User: The target is a gammaproteobacterial antibiotic biosynthesis monooxygenase: MLTIIARPTVDPTQLEKVKAAMLELVMQSRQEEGCLFYELHQDKQQSNRFVFVETWQNKALWKQHMEGEAIRTFNEKISGAIIGFELQEMTKIA

The starting design is a 73-residue minibinder: SEEERARELLRRLRRARRRASSPRERRLIDRVIDAVENDPEQRALILRYYSGGEVNIVLSIFAVYLPDELEEQ

This is the structural model for those sequences.
């Protein structure tokens, strides 16, 4: 079981467009094979900072997600609007 | 064009490689350069993430996406 934490920072002038696209990505990703959990969180102090919390059956199914149509569509919609990004692969220990 | 975007990405990757402070970061950058130059499928995928012109997004994603051996000495 694989945990992914993705931390995009959004151009604040494009926040509403990107947030709408992120919500679509969540809904589409939850339907994908191997997706056990997929949530989006918005920072309460810096509203242009978000966290995706994802759980996948395995890394191969997460890689299919990264190669998939939902992500491709999302990247097209938000082109140029992500100004910072971190991604962590994690093991759930509790 | 895809060719022009690949050349731009390679130029930025090489700049990032020159600035890299650790052997692991340099190895990651070298693996991404090799993929862009020599693997058409990985090139296409990498360029989908480079659509916004951000090298750091590409490096962050492909540090996880590529095989774990990049984390070794």
């Amino acid at each position: 079981m694989l945990t992914i934490i993705a931390r995009p920072t959004v151009d604040p002038t494009q926040l509403e467009k990107v947030k709408a696209a992120m919500l679509e990505l969540v809904m589409q990703s939850r339907q994908e094979e191997g997706c056990l959990f997929y949530e989006l969180h918005q920072d309460k102090q810096q509203s242009n900072r978000f966290v995706f919390v994802e759980t996948w059956q395995n890394k191969a199914l997460w890689k299919q997600h990264m190669e998939g149509e939902a992500i491709r569509t999302f990247n097209e919609k938000i082109s140029g609007a992500i100004i910072g990004f971190e991604l962590q692969e994690m093991t759930k220990i509790a | 064009s895809e060719e022009e975007r690949a050349r731009e990405l390679l130029r930025r990757l090489r700049r990032a490689r020159r600035r890299a402070s650790s052997p692991r970061e340099r190895r990651l950058i070298d693996r991404v350069i090799d993929a862009v130059e020599n693997d058409p499928e990985q090139r296409a995928l990498i360029l989908r993430y480079y659509s916004g012109g951000e090298v750091n997004i590409v490096l962050s994603i492909f540090a996880v996406y590529l095989p774990d051996e990049l984390e070794e000495q």

Where does it sit?

Expert: Its third and fourth helices lie against a site built from target helices, strands and a loop. Target W62, M66, I71, I82, F85 and L87 offer hydrophobic surface, while K59, K63, E67, R72 and E89 add charge. All structures and outcomes here are computed, with no measured affinities behind them.

User: Binder L45 rests against target E67, and binder G52 grazes the target loop at S79 and G80. Is L45A+G52R expected to keep, gain or lose binding?

Expert: Likely to lose a great deal, with no reliable pose predicted. Alanine may give up packing, or arginine may strain a loop that needs glycine's flexibility. The starting design remains the parent until a candidate beats it.

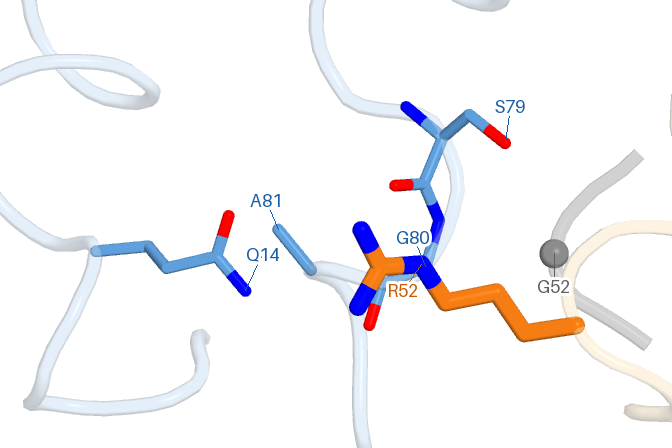
G52R is overlaid on the parent's pose near target Q14, S79, G80 and A81, with the old residue gray, the new orange and the target blue. These views use one predicted model apiece and draw its polar contacts as dashes; only those that persist from model to model count as bonds in the text.

User: Binder I61 contacts target M66 and F85, while binder D68 forms a salt bridge with target K59, near E89. Would I61E+D68E bind more strongly or more weakly?

Expert: Far more weakly, by prediction, and its placement is uncertain. Pressing a charge against hydrophobic surface is probably costlier than lengthening an existing acid.

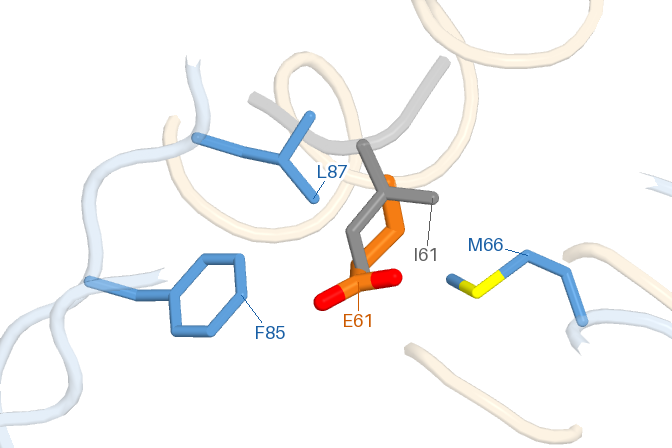
I61E is superimposed on the parent's pose beside target M66, F85 and L87.

User: Rate L45F+D68Q, changing the leucine on target E67 and the acid paired with target K59: helps, hurts or neutral?

Expert: Predicted to hurt. Binder F45 still meets target E67, but Q68 finds no lasting partner, and binder R48 loses its hydrogen bond to the target backbone. The missing polar interactions may explain the decline.

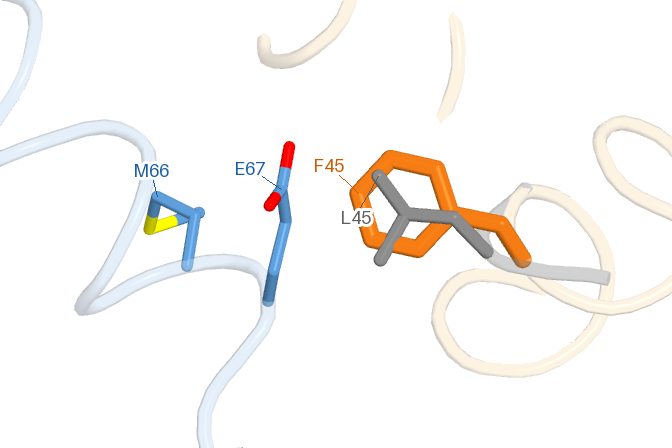
L45F is shown with target M66 and E67.

User: Binder R48 hydrogen-bonds to target E67's backbone and leans on R72; binder I61 covers target M66 and F85. Should R48K+I61V keep, gain or lose binding?

Expert: Likely to lose heavily, with no dependable pose. Both mutations are conservative, but shortening two interface side chains together may loosen the fit.

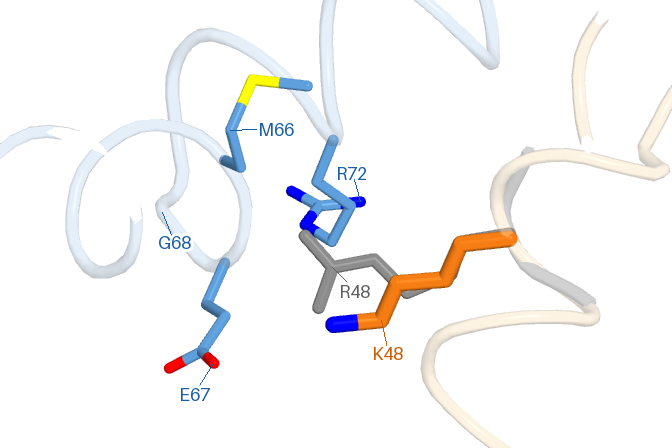
R48K is shown with target M66, E67, G68 and R72.

User: R48Y+V64F changes that arginine and binder V64, which nestles against target W62, L87 and E89 and bonds through its backbone to K59. Stronger or weaker?

Expert: Predicted to be much weaker, without a convincing complex. Phenylalanine may be too large for valine's niche, though the tyrosine could contribute.

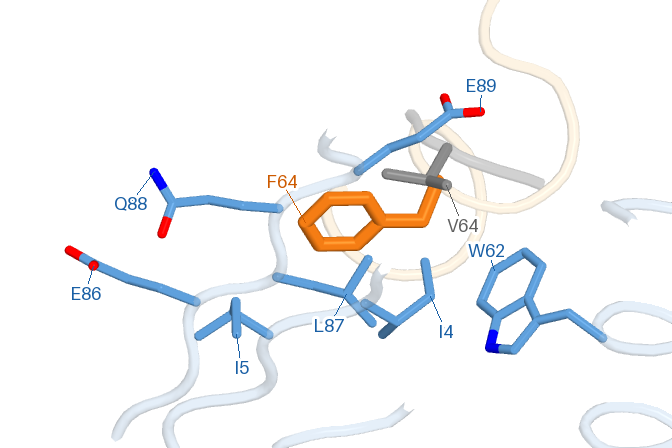
V64F is laid onto the parent's pose among target I4, W62, L87 and E89.

User: Binder Y65 lies across target W62, K63 and E67, hydrogen-bonding to the last two. Does I61F+Y65E, which also replaces the isoleucine on target M66 and F85, help, hurt or do neither?

Expert: It hurts badly in the prediction, leaving no trustworthy pose. Glutamate removes an aromatic face and may repel target E67, while phenylalanine could crowd M66.

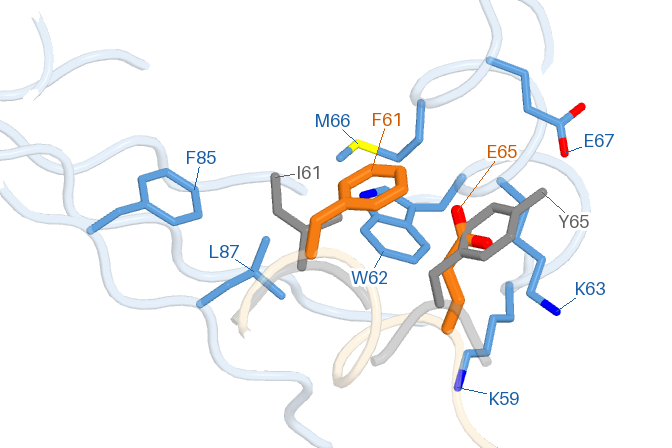
I61F+Y65E is overlaid on the parent's pose near target W62, K63, M66, E67 and F85.

User: R48K+Y65F alters both binder residues that hydrogen-bond to target E67. Is binding kept, gained or lost?

Expert: A large loss is expected, and the pose is unresolved. Phenylalanine lacks the hydroxyl and lysine may not reproduce arginine's bond, plausibly with no extra packing to compensate.

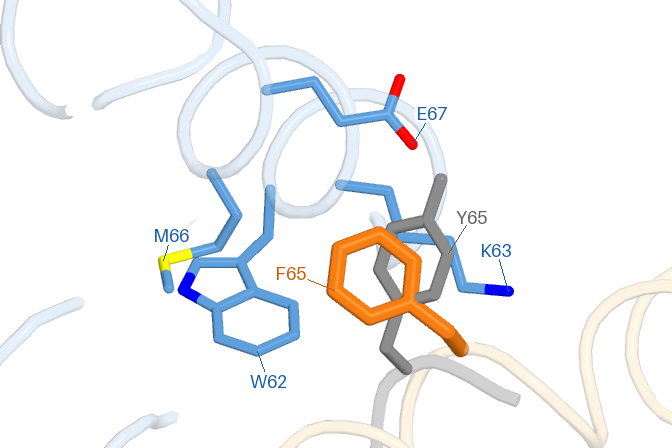
Y65F is shown with target W62, K63, M66 and E67.

User: Binder Y49 touches target M66, I71 and N75 and bonds to M66's backbone. Would R48D+Y49L, also replacing the arginine on target E67 and R72, be stronger or weaker?

Expert: Far weaker, as modelled, with no settled placement. Leucine may fill the ring's space poorly, and aspartate brings negative charge toward target E67.

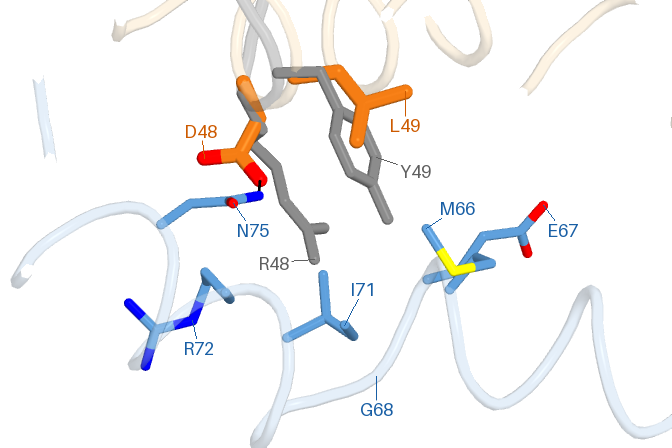
R48D+Y49L is shown with target M66, E67, I71, R72 and N75.

User: How does L45V+Y65E rate, given that both original residues press against target E67?

Expert: Predicted to hurt severely, with no reliable pose. Both candidates with glutamate at binder position 65 fare badly, consistent with repulsion and lost packing, though neither isolates it.

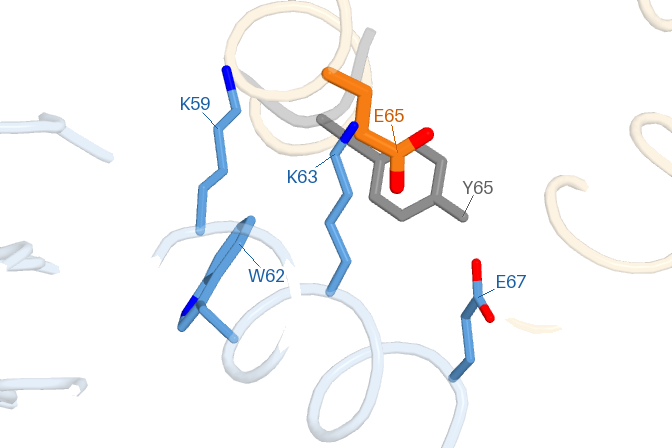
Y65E is shown with target K59, W62, K63 and E67.

User: Binder G52 skims target S79 and G80, and binder I57 sits on target I82 and F85. Does G52T+I57W keep, gain or lose binding?

Expert: Likely to lose binding. Threonine still only brushes the loop, while tryptophan keeps isoleucine's partners and adds target I78. These contacts do not explain the decline.

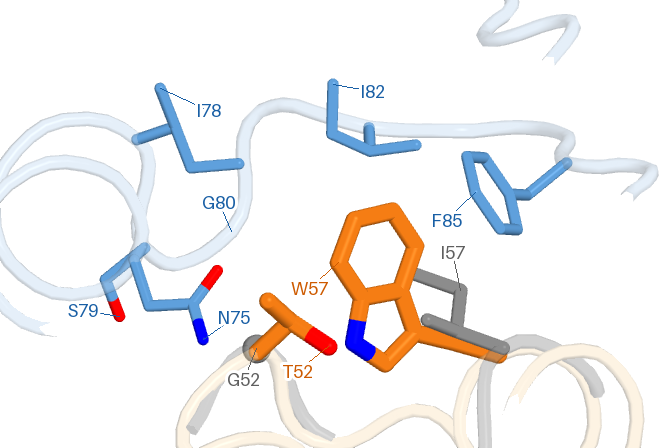
G52T+I57W is shown with target I78, S79, G80, I82 and F85.

User: R48Q+Y49T replaces the binder side chains bonded to the target backbone at E67 and M66. Stronger or weaker?

Expert: Weaker, by prediction. Both bonds disappear: binder Q48 retains contact with target R72, but T49 scarcely reaches target N75. Losing the ring's cover over target M66 and I71 probably matters.

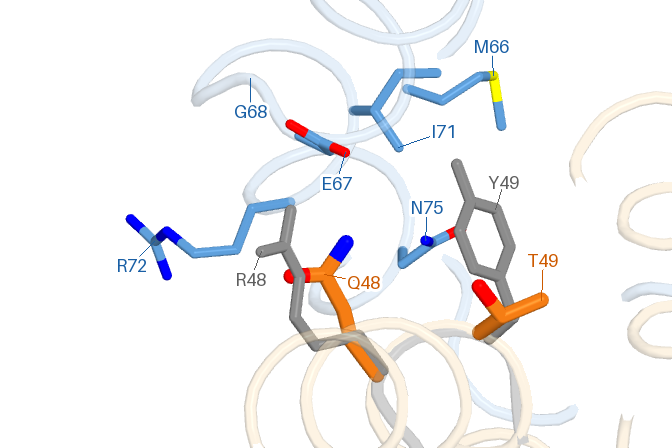
R48Q+Y49T is shown with target M66, E67, I71, R72 and N75.

User: Binder L45 meets target E67, and E54 in the binder loop just reaches target I82. Rate L45H+E54D: helps, hurts or neutral?

Expert: Expected to hurt greatly, with no clear docking position. Histidine may pack less well, or aspartate may reshape the loop, but such modest contacts leave the size of the loss unexplained.

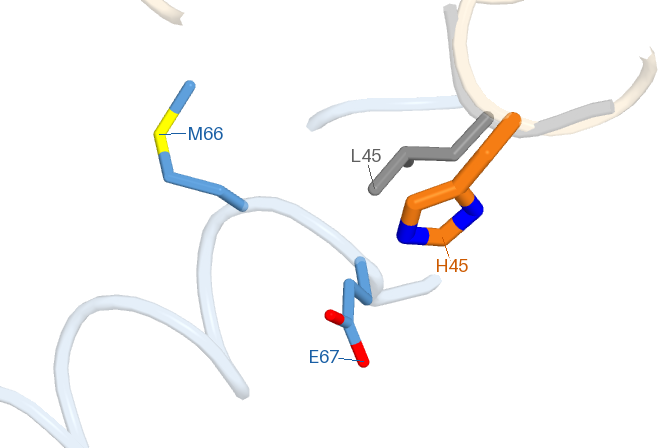
L45H is shown with target M66 and E67.

User: Binder S60 touches target F85 and bonds to its backbone, while binder P67 has no stable partner. Is S60Q+P67S expected to keep, gain or lose binding?

Expert: Likely to gain a great deal, so it becomes the parent. Binder Q60 lies along target F85 and E86 and hydrogen-bonds to L87's backbone. Binder S67 bonds to target K59 and E89, and binder Y65 gains a bond to target K63's backbone. Glutamine's reach seems to suit the strand, and replacing proline supplies a hydroxyl while perhaps relaxing the helix. Either mutation could account for the gain.

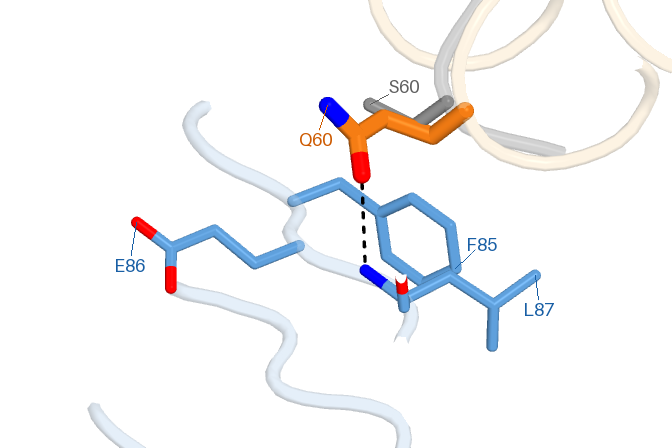
S60Q is shown with target F85, E86 and L87.

User: In this parent, R48 bonds to target E67's backbone but sits against positively charged R72. Binder Y65 spans target W62, K63, M66 and E67. Would R48Q+Y65W be stronger or weaker?

Expert: Predicted to be stronger, and both mutations carry forward. Binder Q48 contacts target R72 and N75, while W65 covers the same residues as tyrosine without its side-chain hydrogen bonds. Relief of charge repulsion and a broader ring may together outweigh the lost bonds.

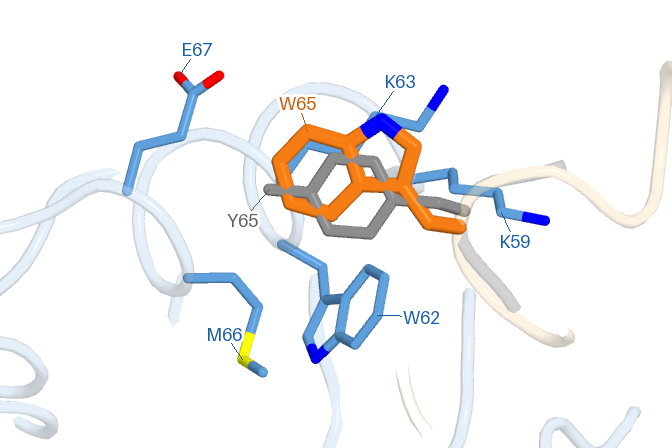
Y65W is shown with target K59, W62, K63, M66 and E67.

User: Binder A44 makes no consistent contact, and binder S51 bonds to target G80's backbone. Is A44K+S51N helpful, harmful or neutral?

Expert: About neutral in the prediction, so the parent stays. Lysine finds no steady partner, while asparagine bonds to target S79 and the backbone of N75. These bonds may merely compensate for the one given up and for displaced water.

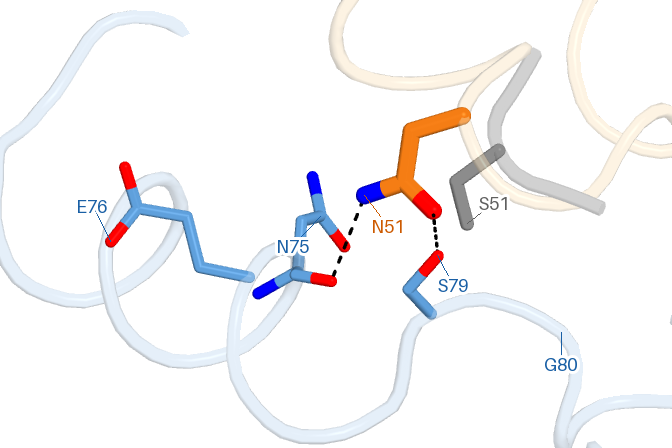
S51N is shown with target N75, E76, S79 and G80.

User: Binder Y49 bonds to target M66's backbone, binder I61 now touches target M66, F85 and L87, and binder E71 has no regular partner. Does Y49F+I61V+E71D keep, gain or lose binding?

Expert: Likely to gain, making it the new parent. Binder F49 keeps the ring on target M66, I71 and N75 without the bond. Valine contacts only target M66, and aspartate stays unengaged. The contacts offer no clear reason for the gain, but I61V, earlier unfavorable alongside R48K, is evidently tolerated here.

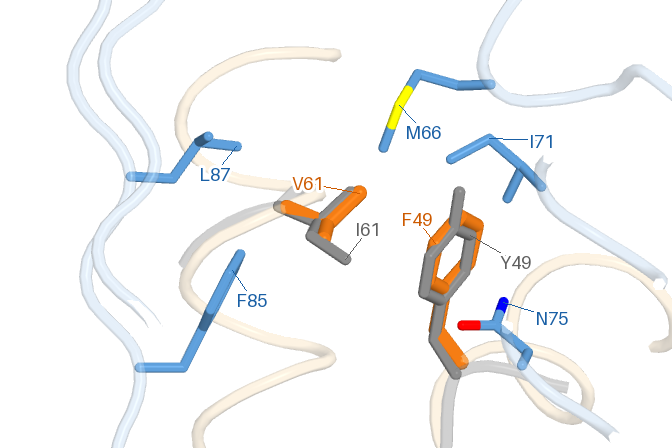
Y49F+I61V is shown with target M66, I71, N75, F85 and L87.

User: Binder Q60 bonds to target L87's backbone, and binder V64 fits against target W62, L87 and E89. Is Q60L+V64I stronger or weaker?

Expert: Weaker, as computed. Leucine touches target F85 and L87 but cannot make glutamine's bond, and binder N56 loses its bond to target F85's backbone. Isoleucine additionally reaches target I4, which apparently does not repay the lost bonds along the strand.

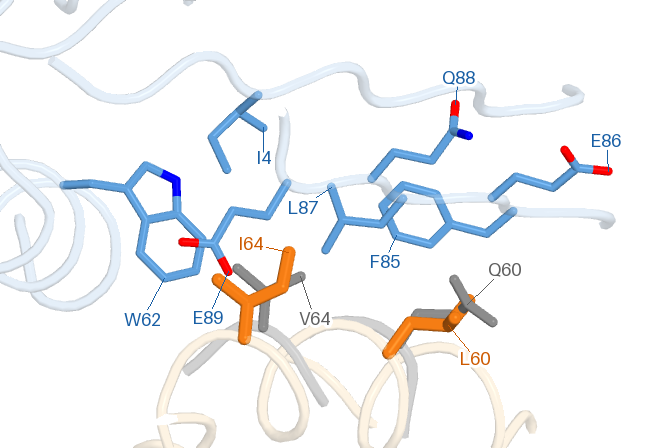
Q60L+V64I is shown with target I4, W62, F85, L87 and E89.

User: Rate L45F+F49Y+N56D. The leucine rests on target E67, the phenylalanine on M66, I71 and N75, and the asparagine bonds to target F85's backbone.

Expert: Predicted to hurt. Binder F45 adds contact with target M66 and Y49 regains its bond there, but binder D56 disengages and W65 slips off target W62. Aspartate lacks asparagine's donor group, a plausible contributor.

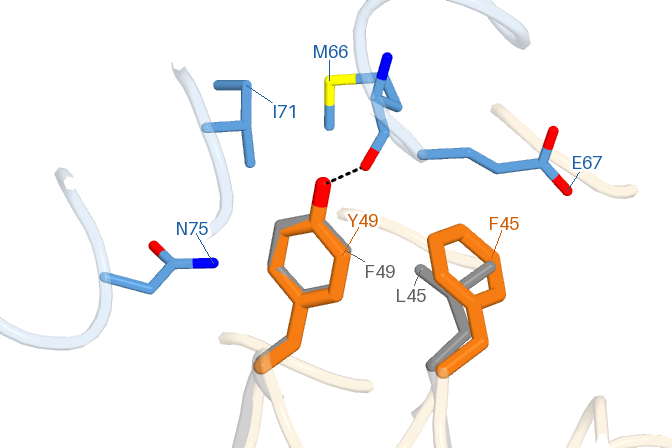
L45F+F49Y is shown with target M66, E67, I71 and N75.

User: Binder I57 contacts target I82 and F85, and binder V61 contacts target M66. Should I57W+V61I keep, gain or lose binding?

Expert: Likely to lose binding. Tryptophan again adds target I78, isoleucine reaches only M66, and binder S51 loses its backbone bond to target S79. Both candidates containing I57W decline, hinting that its bulk fits poorly near the loop, though it never appears alone.

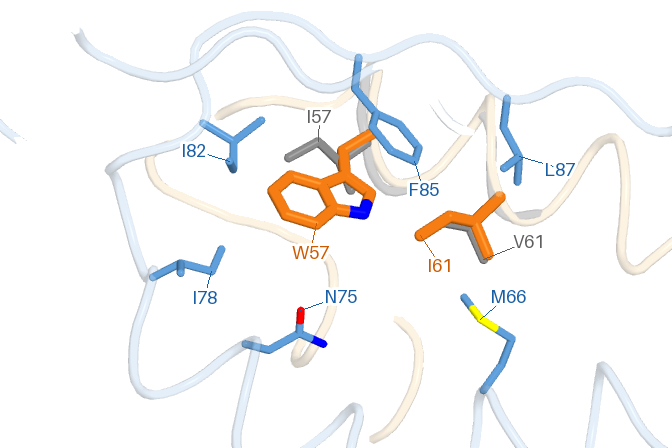
I57W+V61I is shown with target M66, I78, I82 and F85.

User: Which design comes out best overall?

Expert: The one carrying R48Q+Y49F+S60Q+I61V+Y65W+P67S+E71D, predicted to bind far better than the start, with a confidently modelled interface: SEEERARELLRRLRRARRRASSPRERRLIDRVIDAVENDPEQRALILQFYSGGEVNIVLQVFAVWLSDELDEQ

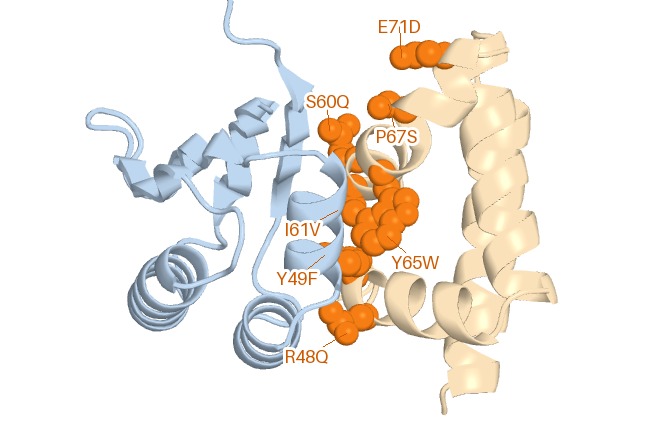
The whole complex shows the target in pale blue and the binder in pale orange, with side chains changed from the start as orange spheres.

User: What does this target want from a binder?

Expert: The predictions favor a hydrophobic core with polar side chains around it, though every candidate combines mutations, so individual preferences are inferences. The core uses aromatics at binder positions 49 and 65, with phenylalanine over target M66 and I71 and tryptophan across W62, K63, M66 and E67. Aliphatic residues suit binder positions 45, 57, 61 and 64.

Around that core, they favor neutral polar groups: binder N56 and Q60 bonding to the target strand's backbone, Q48 beside target R72, and S67 bridging target K59 and E89. They argue against acids at binder positions 48, 56, 61 and 65, large rings at 45, 57, 61 and 64, and giving up the ring at 49.